# Shaping a nanobody against a tryptophan synthase beta chain-like protein

The target is a gammaproteobacterial protein annotated as tryptophan synthase beta chain-like, possibly a single domain of it.

Target sequence: MRLIDNMVLEELFVQARSADRKRTHLLLHASHQEKVQRLLIAMVEGSYVEAHFHELPHQWEMFIVLQGEVQVCLHDEAGKVRQEQHFGPAHEAMIVELAPGDIHSVTCISERALLLEVKEGPFDPSFAKAFIQ

Starting nanobody, 119 residues: QVQLVESGGGLVQPGGSLRLSCAASGFSVRLYFMYWVRQAPGKGPEWLSHMSPLDGITKYTDSVKGRFTISRDNAKNTLYLQMNSLKPDDTAVYYCVALEYDFGAYLYWGQGTQVTVSS

The predicted pose of the binder on its target:
């Protein structure tokens, strides 16, 4: 049994506040070969995930807003917002499911938000975008 | 600003040992999947070992299993690779890598440190 307790969650928010993107993640699976990949995302006010879609044809995405509130926008190919929805425990919905082709953006609109994301694995790190220091 | 700085490379004779260090800043090594990757001249990158966040579960590729040990010091925010029983085939540039994986997937690479195993 492993506890992901409030101390770990606060550590994530501390790191999120200092990060340029105003968010951080915690991967919960032990190996990229796991069939169910699970992660926490801690976001603070000002965190914005630009409109994107998942290029891998099998990679569905679902996330649950455990704390706080986020805005999710669906975009058309020209970048125009065609749908907007708020999610969180205080709203009618806190679970978001996205198909790989859905062009979406995510904004933290509360002081902070905690998300649990579930993705189909496996994940191959060689497909990740590289940053050169 | 995320930064990874490797050190500890050098010239060593076959059978020798080296300990590589990777000083991280801008994030906690405790919270990220951390990797050691090497690249020999004319070859693609080889992913040697990783350490999972929190529990620190380790995995090794077959070519280094039993000889190399990944570890971390969370207080110093530093990742290590202990390399024992070094062989000429271990000659490469060794990189520390961190995975950012939230809505997208990104790799932060250090500058690399050269390890040369030669008699």
């Amino acid at each position: 049994m492993r506890l992901i307790d409030n101390m770990v969650l606060e550590e994530l928010f501390v790191q999120a506040r200092s990060a340029d993107r105003k968010r951080t993640h915690l991967l919960l699976h032990a190996s990229h070969q796991e069939k169910v990949q699970r992660l926490l995302i801690a976001m603070v006010e000002g965190s914005y995930v630009e409109a994107h879609f998942h290029e891998l044809p099998h990679q569905w995405e679902m996330f649950i807003v455990l704390q706080g509130e986020v805005q999710v926008c669906l975009h058309d190919e020209a970048g125009k917002v065609r749908q907007e929805q708020h999610f969180g425990p205080a709203h009618e919905a806190m679970i978001v499911e996205l198909a790989p082709g859905d062009i979406h953006s995510v904004t933290c609109i509360s002081e902070r938000a905690l998300l649990l994301e579930v993705k189909e694995g496996p994940f191959d790190p060689s497909f990740a975008k590289a940053f050169i220091q | 600003q995320v930064q990874l700085v490797e050190s500890g490379g050098g010239l060593v004779q076959p059978g020798g040992s080296l300990r590589l260090s990777c000083a991280a800043s801008g994030f906690s090594v405790r919270l990220y999947f951390m990797y050691w990757v090497r690249q020999a001249p004319g070859k693609g990158p080889e992913w040697l070992s990783h350490m999972s966040p929190l529990d620190g579960i380790t995995k090794y590729t077959d070519s280094v299993k039993g000889r190399f040990t990944i570890s971390r010091d969370n207080a110093k925010n530093t990742l290590y690779l202990q390399m024992n029983s070094l062989k000429p085939d271990d000659t490469a540039v060794y990189y520390c890598v961190a995975l950012e994986y939230d809505f997208g997937a990104y790799l932060y690479w250090g500058q690399g440190t050269q390890v040369t195993v030669s008699s």

The site spans a helix bearing target E11 and Q15, a strand and loop around H25 to H32, a largely hydrophobic patch around I41 and V49, and the tail around F131. Both chains are numbered sequentially, without an antibody numbering scheme.

All structures and binding effects here are computed, not measured. Each round mutates the parent, meaning the best design so far.

## 1. What does F103G do?

Binder F103, in CDR3, lies against target I41, V49, H52, F63, V106 and L115. With glycine there, predicted affinity is higher, and this design becomes the parent.

G103 only grazes target H25 and H52, while binder S28 gains a hydrogen bond to target E11 and binder F33 reaches target S31. Losing so much packing would normally hurt, so the benefit may come from the interface resettling.

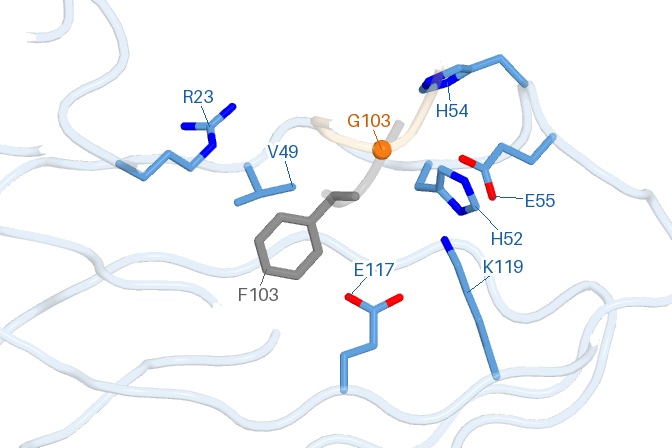
F103G near target V49, H52 and E117, with the old side chain gray, the new one orange and target residues blue. In every panel, a dashed line is a polar contact in that particular model; the description keeps to bonds found in a majority of the models.

## 2. How does F27W+F33G fare?

In CDR1, F27 brushes target Q15, and F33 rests on target L27, H29, A30 and S31. Predicted affinity decreases sharply.

No reliable binding pose emerges. Stripping away the ring at 33 is a plausible cause, though the bulkier W27 may contribute.

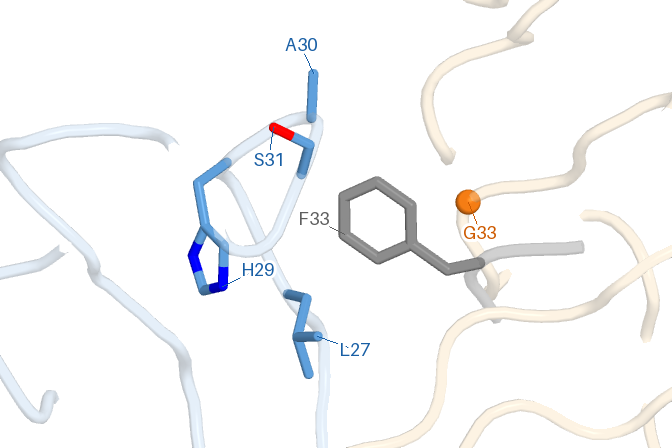
F33G beside target L27, H29, A30 and S31.

## 3. What follows from D55N+Y108E?

D55, in CDR2, forms a salt bridge with target R2, while Y108, in CDR3, skims target R21 and Q133. The pair is disfavored by the calculation.

N55 still touches the arginine but has no charge to pair with it, and E108 finds no lasting partner. The missing salt bridge may explain part of the decline.

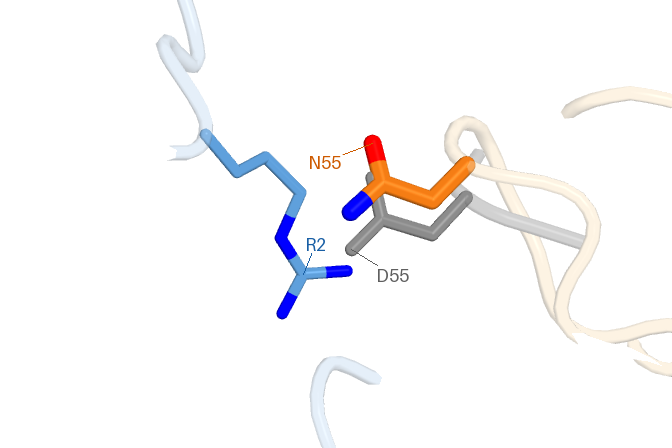
D55N beside target R2.

## 4. What about S52K+G104S?

S52, in CDR2, lightly touches target H29 and A30, and G104, in CDR3, has no stable contact. This variant comes out behind in the prediction.

K52 brings a positive charge near target R2, which probably repels it. S104 adds no steady contact, and binder F33 loses target H29 and S31.

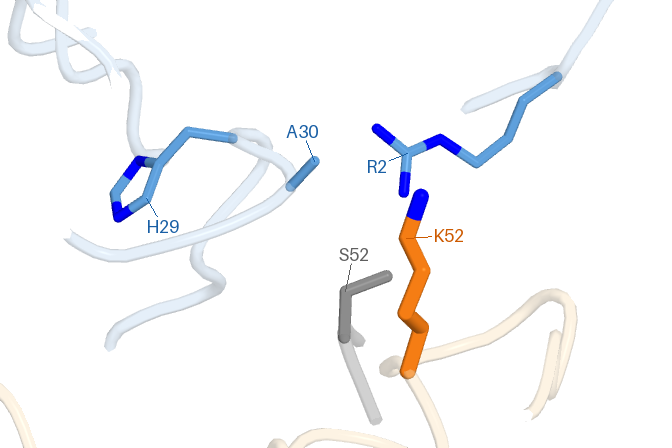
S52K near target R2, H29 and A30.

## 5. Where does L31M+Y101H lead?

L31, in CDR1, packs against target E11, L12 and L26. Y101, in CDR3, lies on target H25, L27, L39 and K119, hydrogen-bonding to H25 and K119. Predicted affinity is lower.

M31 no longer reaches target L26, and H101 keeps the hydrogen bonds but stops packing on K119. Both replacements may fit less snugly.

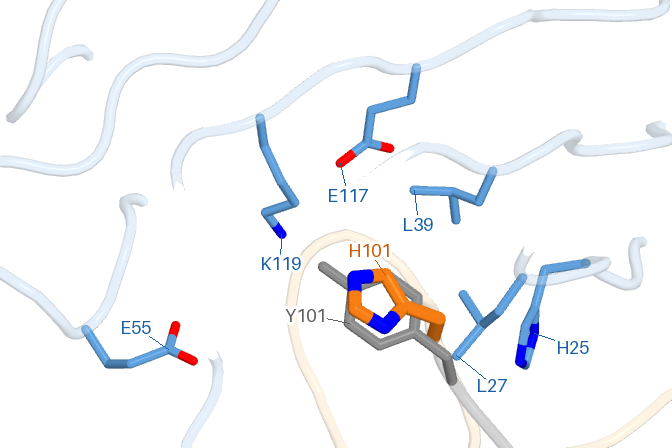
Y101H among target H25, L27, L39 and K119.

## 6. What is the effect of P53I+A105E?

P53, in CDR2, sits on target L26, and A105, in CDR3, on target F123. The pair is predicted to destabilize the complex severely.

The model cannot place this binder with confidence. A charged glutamate may suit the phenylalanine surface poorly, and removing proline could reshape CDR2.

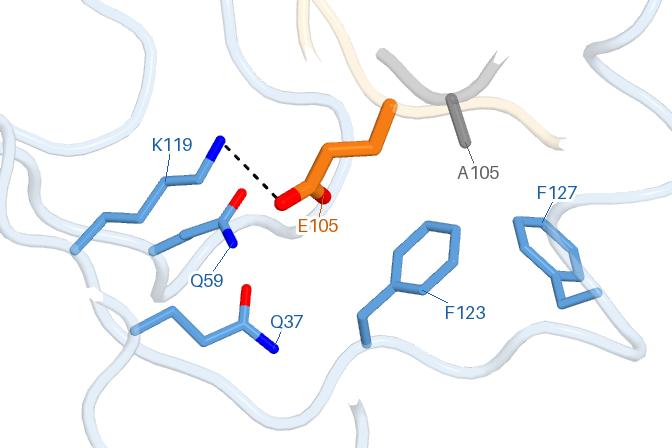
A105E near target K119, F123 and F127.

## 7. How does S28T+A105P compare?

S28, in CDR1, hydrogen-bonds to target E11 and Q15, while binder A105 touches target F123. Predicted affinity decreases.

T28 keeps Q15 but loses E11. P105 stays on F123, although binder L107 loses target A130, perhaps because proline constrains the CDR3 backbone.

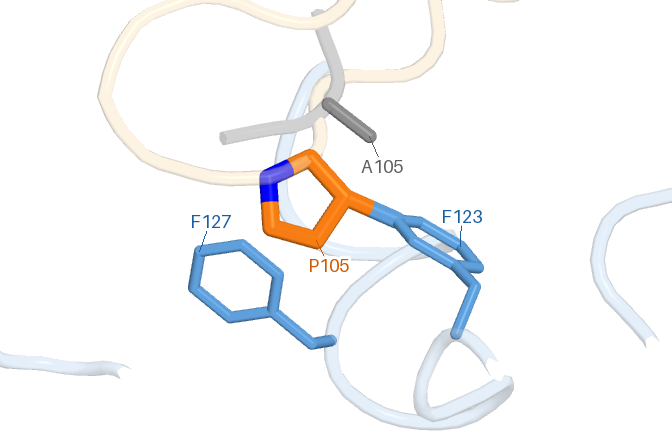
A105P beside target F123 and F127.

## 8. What happens with L31F+A105L?

Binder L31 contacts target E11, L12 and L26, and binder A105 contacts target F123. The calculation disfavors the combination.

L105 adds packing on target A128 and a backbone hydrogen bond with K129. However, F31 misses target L26, and binder H50 and I57 both lose target A30. The larger side chains may shift the binder off that loop.

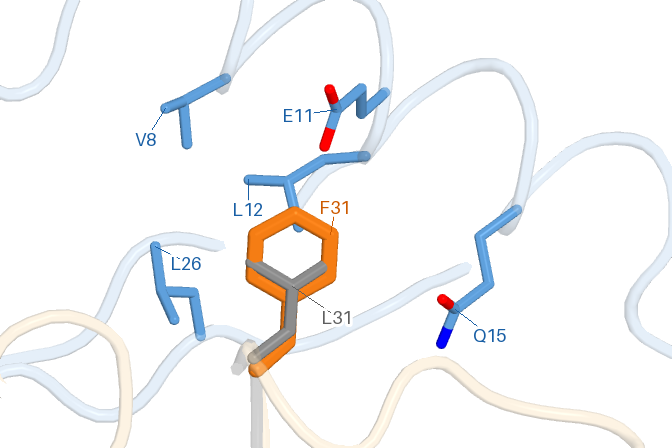
L31F near target V8, E11, L12, Q15 and L26.

## 9. What does F33S+Y101Q do?

Binder F33 covers target L27 and H29 to S31, while binder Y101 spans target H25, L27, L39 and K119. Predicted affinity is far lower.

No dependable complex is modelled. Polar residues replace two rings that share target L27, probably removing too much hydrophobic packing at once.

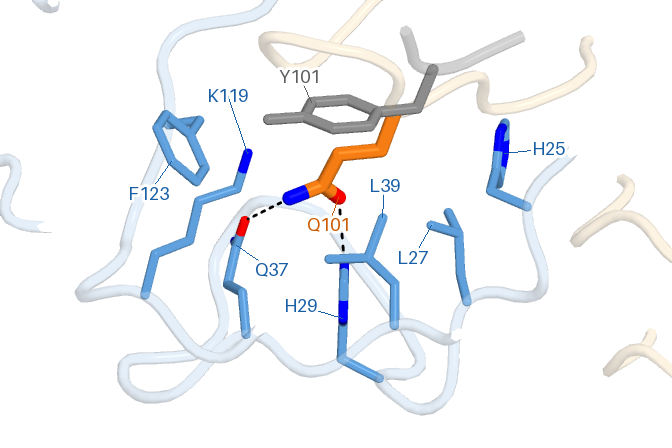
Y101Q among target H25, L27, L39 and K119.

## 10. How does R30G+F33M fare?

R30, in CDR1, makes a salt bridge with target E11, and binder F33 lies on target L27 and H29 to S31. The variant comes out behind in the prediction.

M33 keeps most of those partners, missing only A30, whereas G30 has no steady contact. The lost charge pair is the likelier cost, though it is not tested alone.

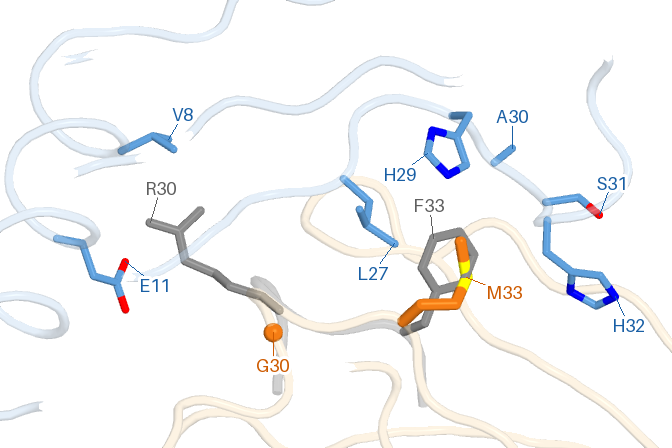
R30G+F33M near target E11, L27, H29 and S31.

## 11. What follows from F33M+G103W?

Binder F33 rests on target L27 and the loop after it, and binder G103 grazes target H25 and H52. Predicted affinity increases, and both mutations pass into the new parent.

M33 holds only target L27. W103 packs against target I41, M43, V49, F63, V106 and L115 and hydrogen-bonds to E61. Tryptophan offers a broad hydrophobic face plus a ring NH, which may suit this pocket better than the original phenylalanine. Neither mutation's share is isolated.

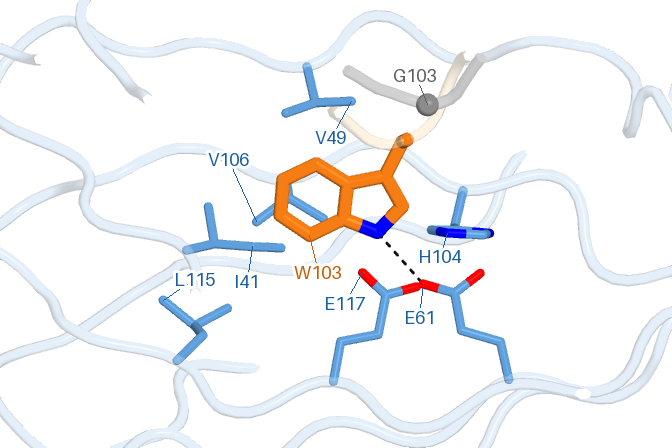
G103W among target I41, V49, E61, V106 and L115.

## 12. What about L31F+W103F?

Binder L31 touches target E11 and L12, while binder W103 fills the pocket and bonds to target E61. Predicted affinity is lower.

F31 adds target Q15. F103 keeps the hydrophobic partners and makes backbone hydrogen bonds to target H52 and E117, but its ring cannot bond to E61. That loss may matter, as may binder Y101 losing its bond to target H25.

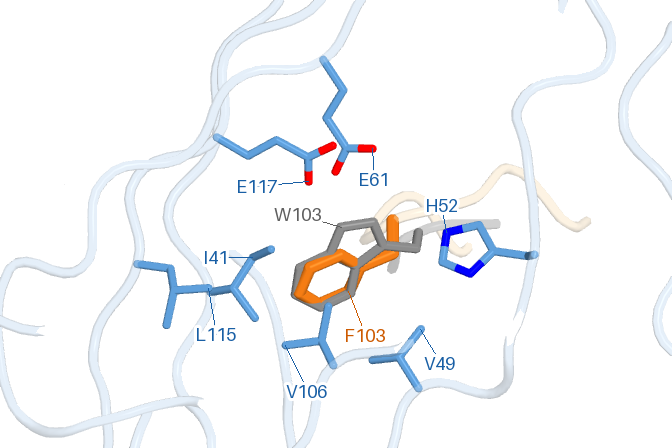
W103F among target I41, V49, H52, E61 and E117.

## 13. Where does Y106R+Y108R lead?

In CDR3, Y106 packs against target R21, K129 and F131, and Y108 against F131. Predicted affinity is essentially unchanged, so the parent stays.

R106 keeps F131 but sits near the like-charged target R21, and R108 only skims F131 and Q133. These side chains appear tolerant, perhaps because this stretch binds largely through its backbone.

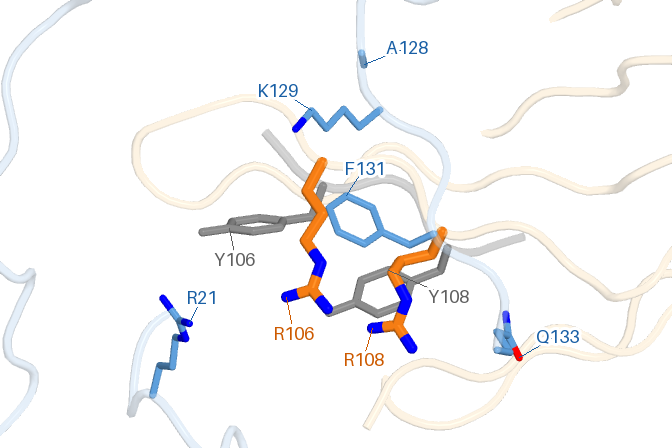
Y106R+Y108R near target R21, K129, F131 and Q133.

## 14. What is the effect of D55L+W103M?

Binder D55 pairs with target R2, and binder W103 occupies the pocket beside target E61. The pair is predicted to destabilize the complex.

L55 touches R2 without a salt bridge. M103 retains target I41, V49, F63 and V106 but loses M43, L115 and the E61 bond. Either loss could be responsible.

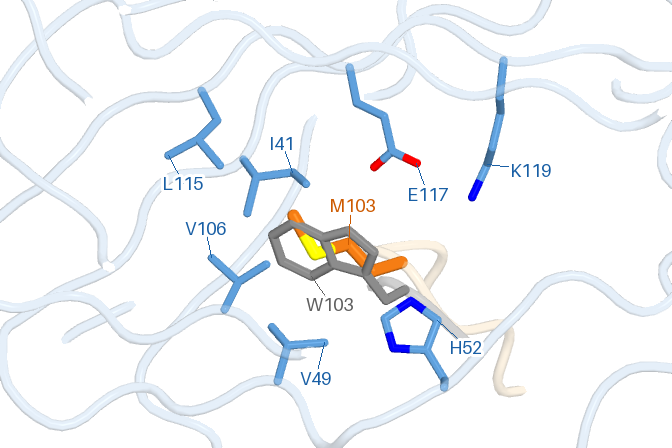
W103M among target I41, V49, V106 and L115.

## 15. What happens with L31F+Y32R?

In CDR1, L31 contacts target E11 and L12, and Y32 hydrogen-bonds to target Q15. The combination is favored by the calculation and becomes the parent.

F31 now spreads across target V8, E11, L12, Q15 and L26. R32 lies on target H25 and hydrogen-bonds to its backbone and to T24. Since L31F appears in two disfavored pairs, the gain may depend on the long, polar arginine or on the two together.

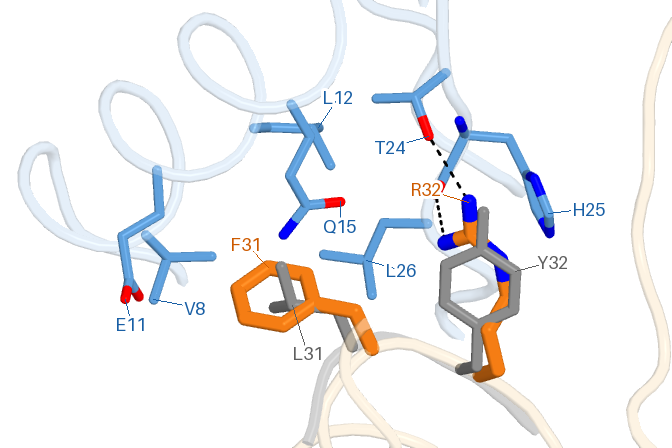
L31F+Y32R near target V8, L12, T24, H25 and L26.

## 16. How does Y35S+Y101S compare?

Y35, in CDR1, packs on and hydrogen-bonds to target H32. Binder Y101 lies on target H25 and L39, bonding to H25, E117 and K119. Predicted affinity decreases steeply.

No credible pose remains. Serine keeps a hydroxyl but probably lacks the reach and surface to replace either tyrosine.

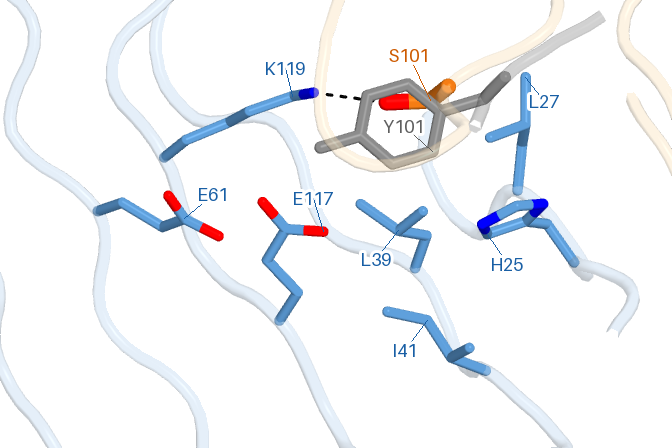
Y101S among target H25, L39, E117 and K119.

## Which design leads, and what does this target want?

The best design comes from round 15 and carries L31F+Y32R+F33M+F103W relative to the start. Its predicted affinity is much higher, and its modelled interface is moderately confident.

Final sequence: QVQLVESGGGLVQPGGSLRLSCAASGFSVRFRMMYWVRQAPGKGPEWLSHMSPLDGITKYTDSVKGRFTISRDNAKNTLYLQMNSLKPDDTAVYYCVALEYDWGAYLYWGQGTQVTVSS

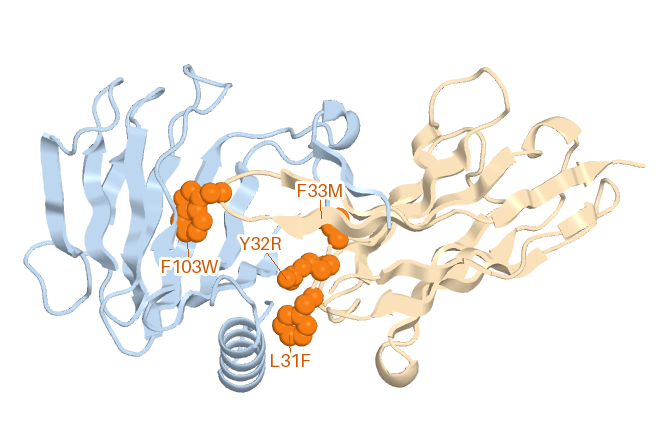
The final complex, with the target pale blue, the binder pale orange and the side chains that differ from the start as orange spheres.

Most mutations come in pairs, so individual preferences remain inferences. In CDR3, the predictions favor tyrosine at 101, bridging target H25, E117 and K119, and tryptophan at 103, which in the final model packs on target R23, I41, V49 and H52 without the E61 bond. Bulk alone is not enough there, since glycine beats phenylalanine. Alanine suits 105, and the backbone at 105, 107 and 109 pairs with the target's tail.

In CDR1, they favor F31 together with R32 against the target's helix and neighboring strand, a sizeable hydrophobic residue at 33 over target L27, and tyrosine at 35 against target H32. The charge pairs appear worth keeping: binder R30 with target E11, and binder D55 with target R2.

The predictions argue against positive charge at binder 52, replacing A105 with glutamate, proline or leucine, and above all putting small or polar residues in place of the rings at 33, 35 and 101 in the combinations tried.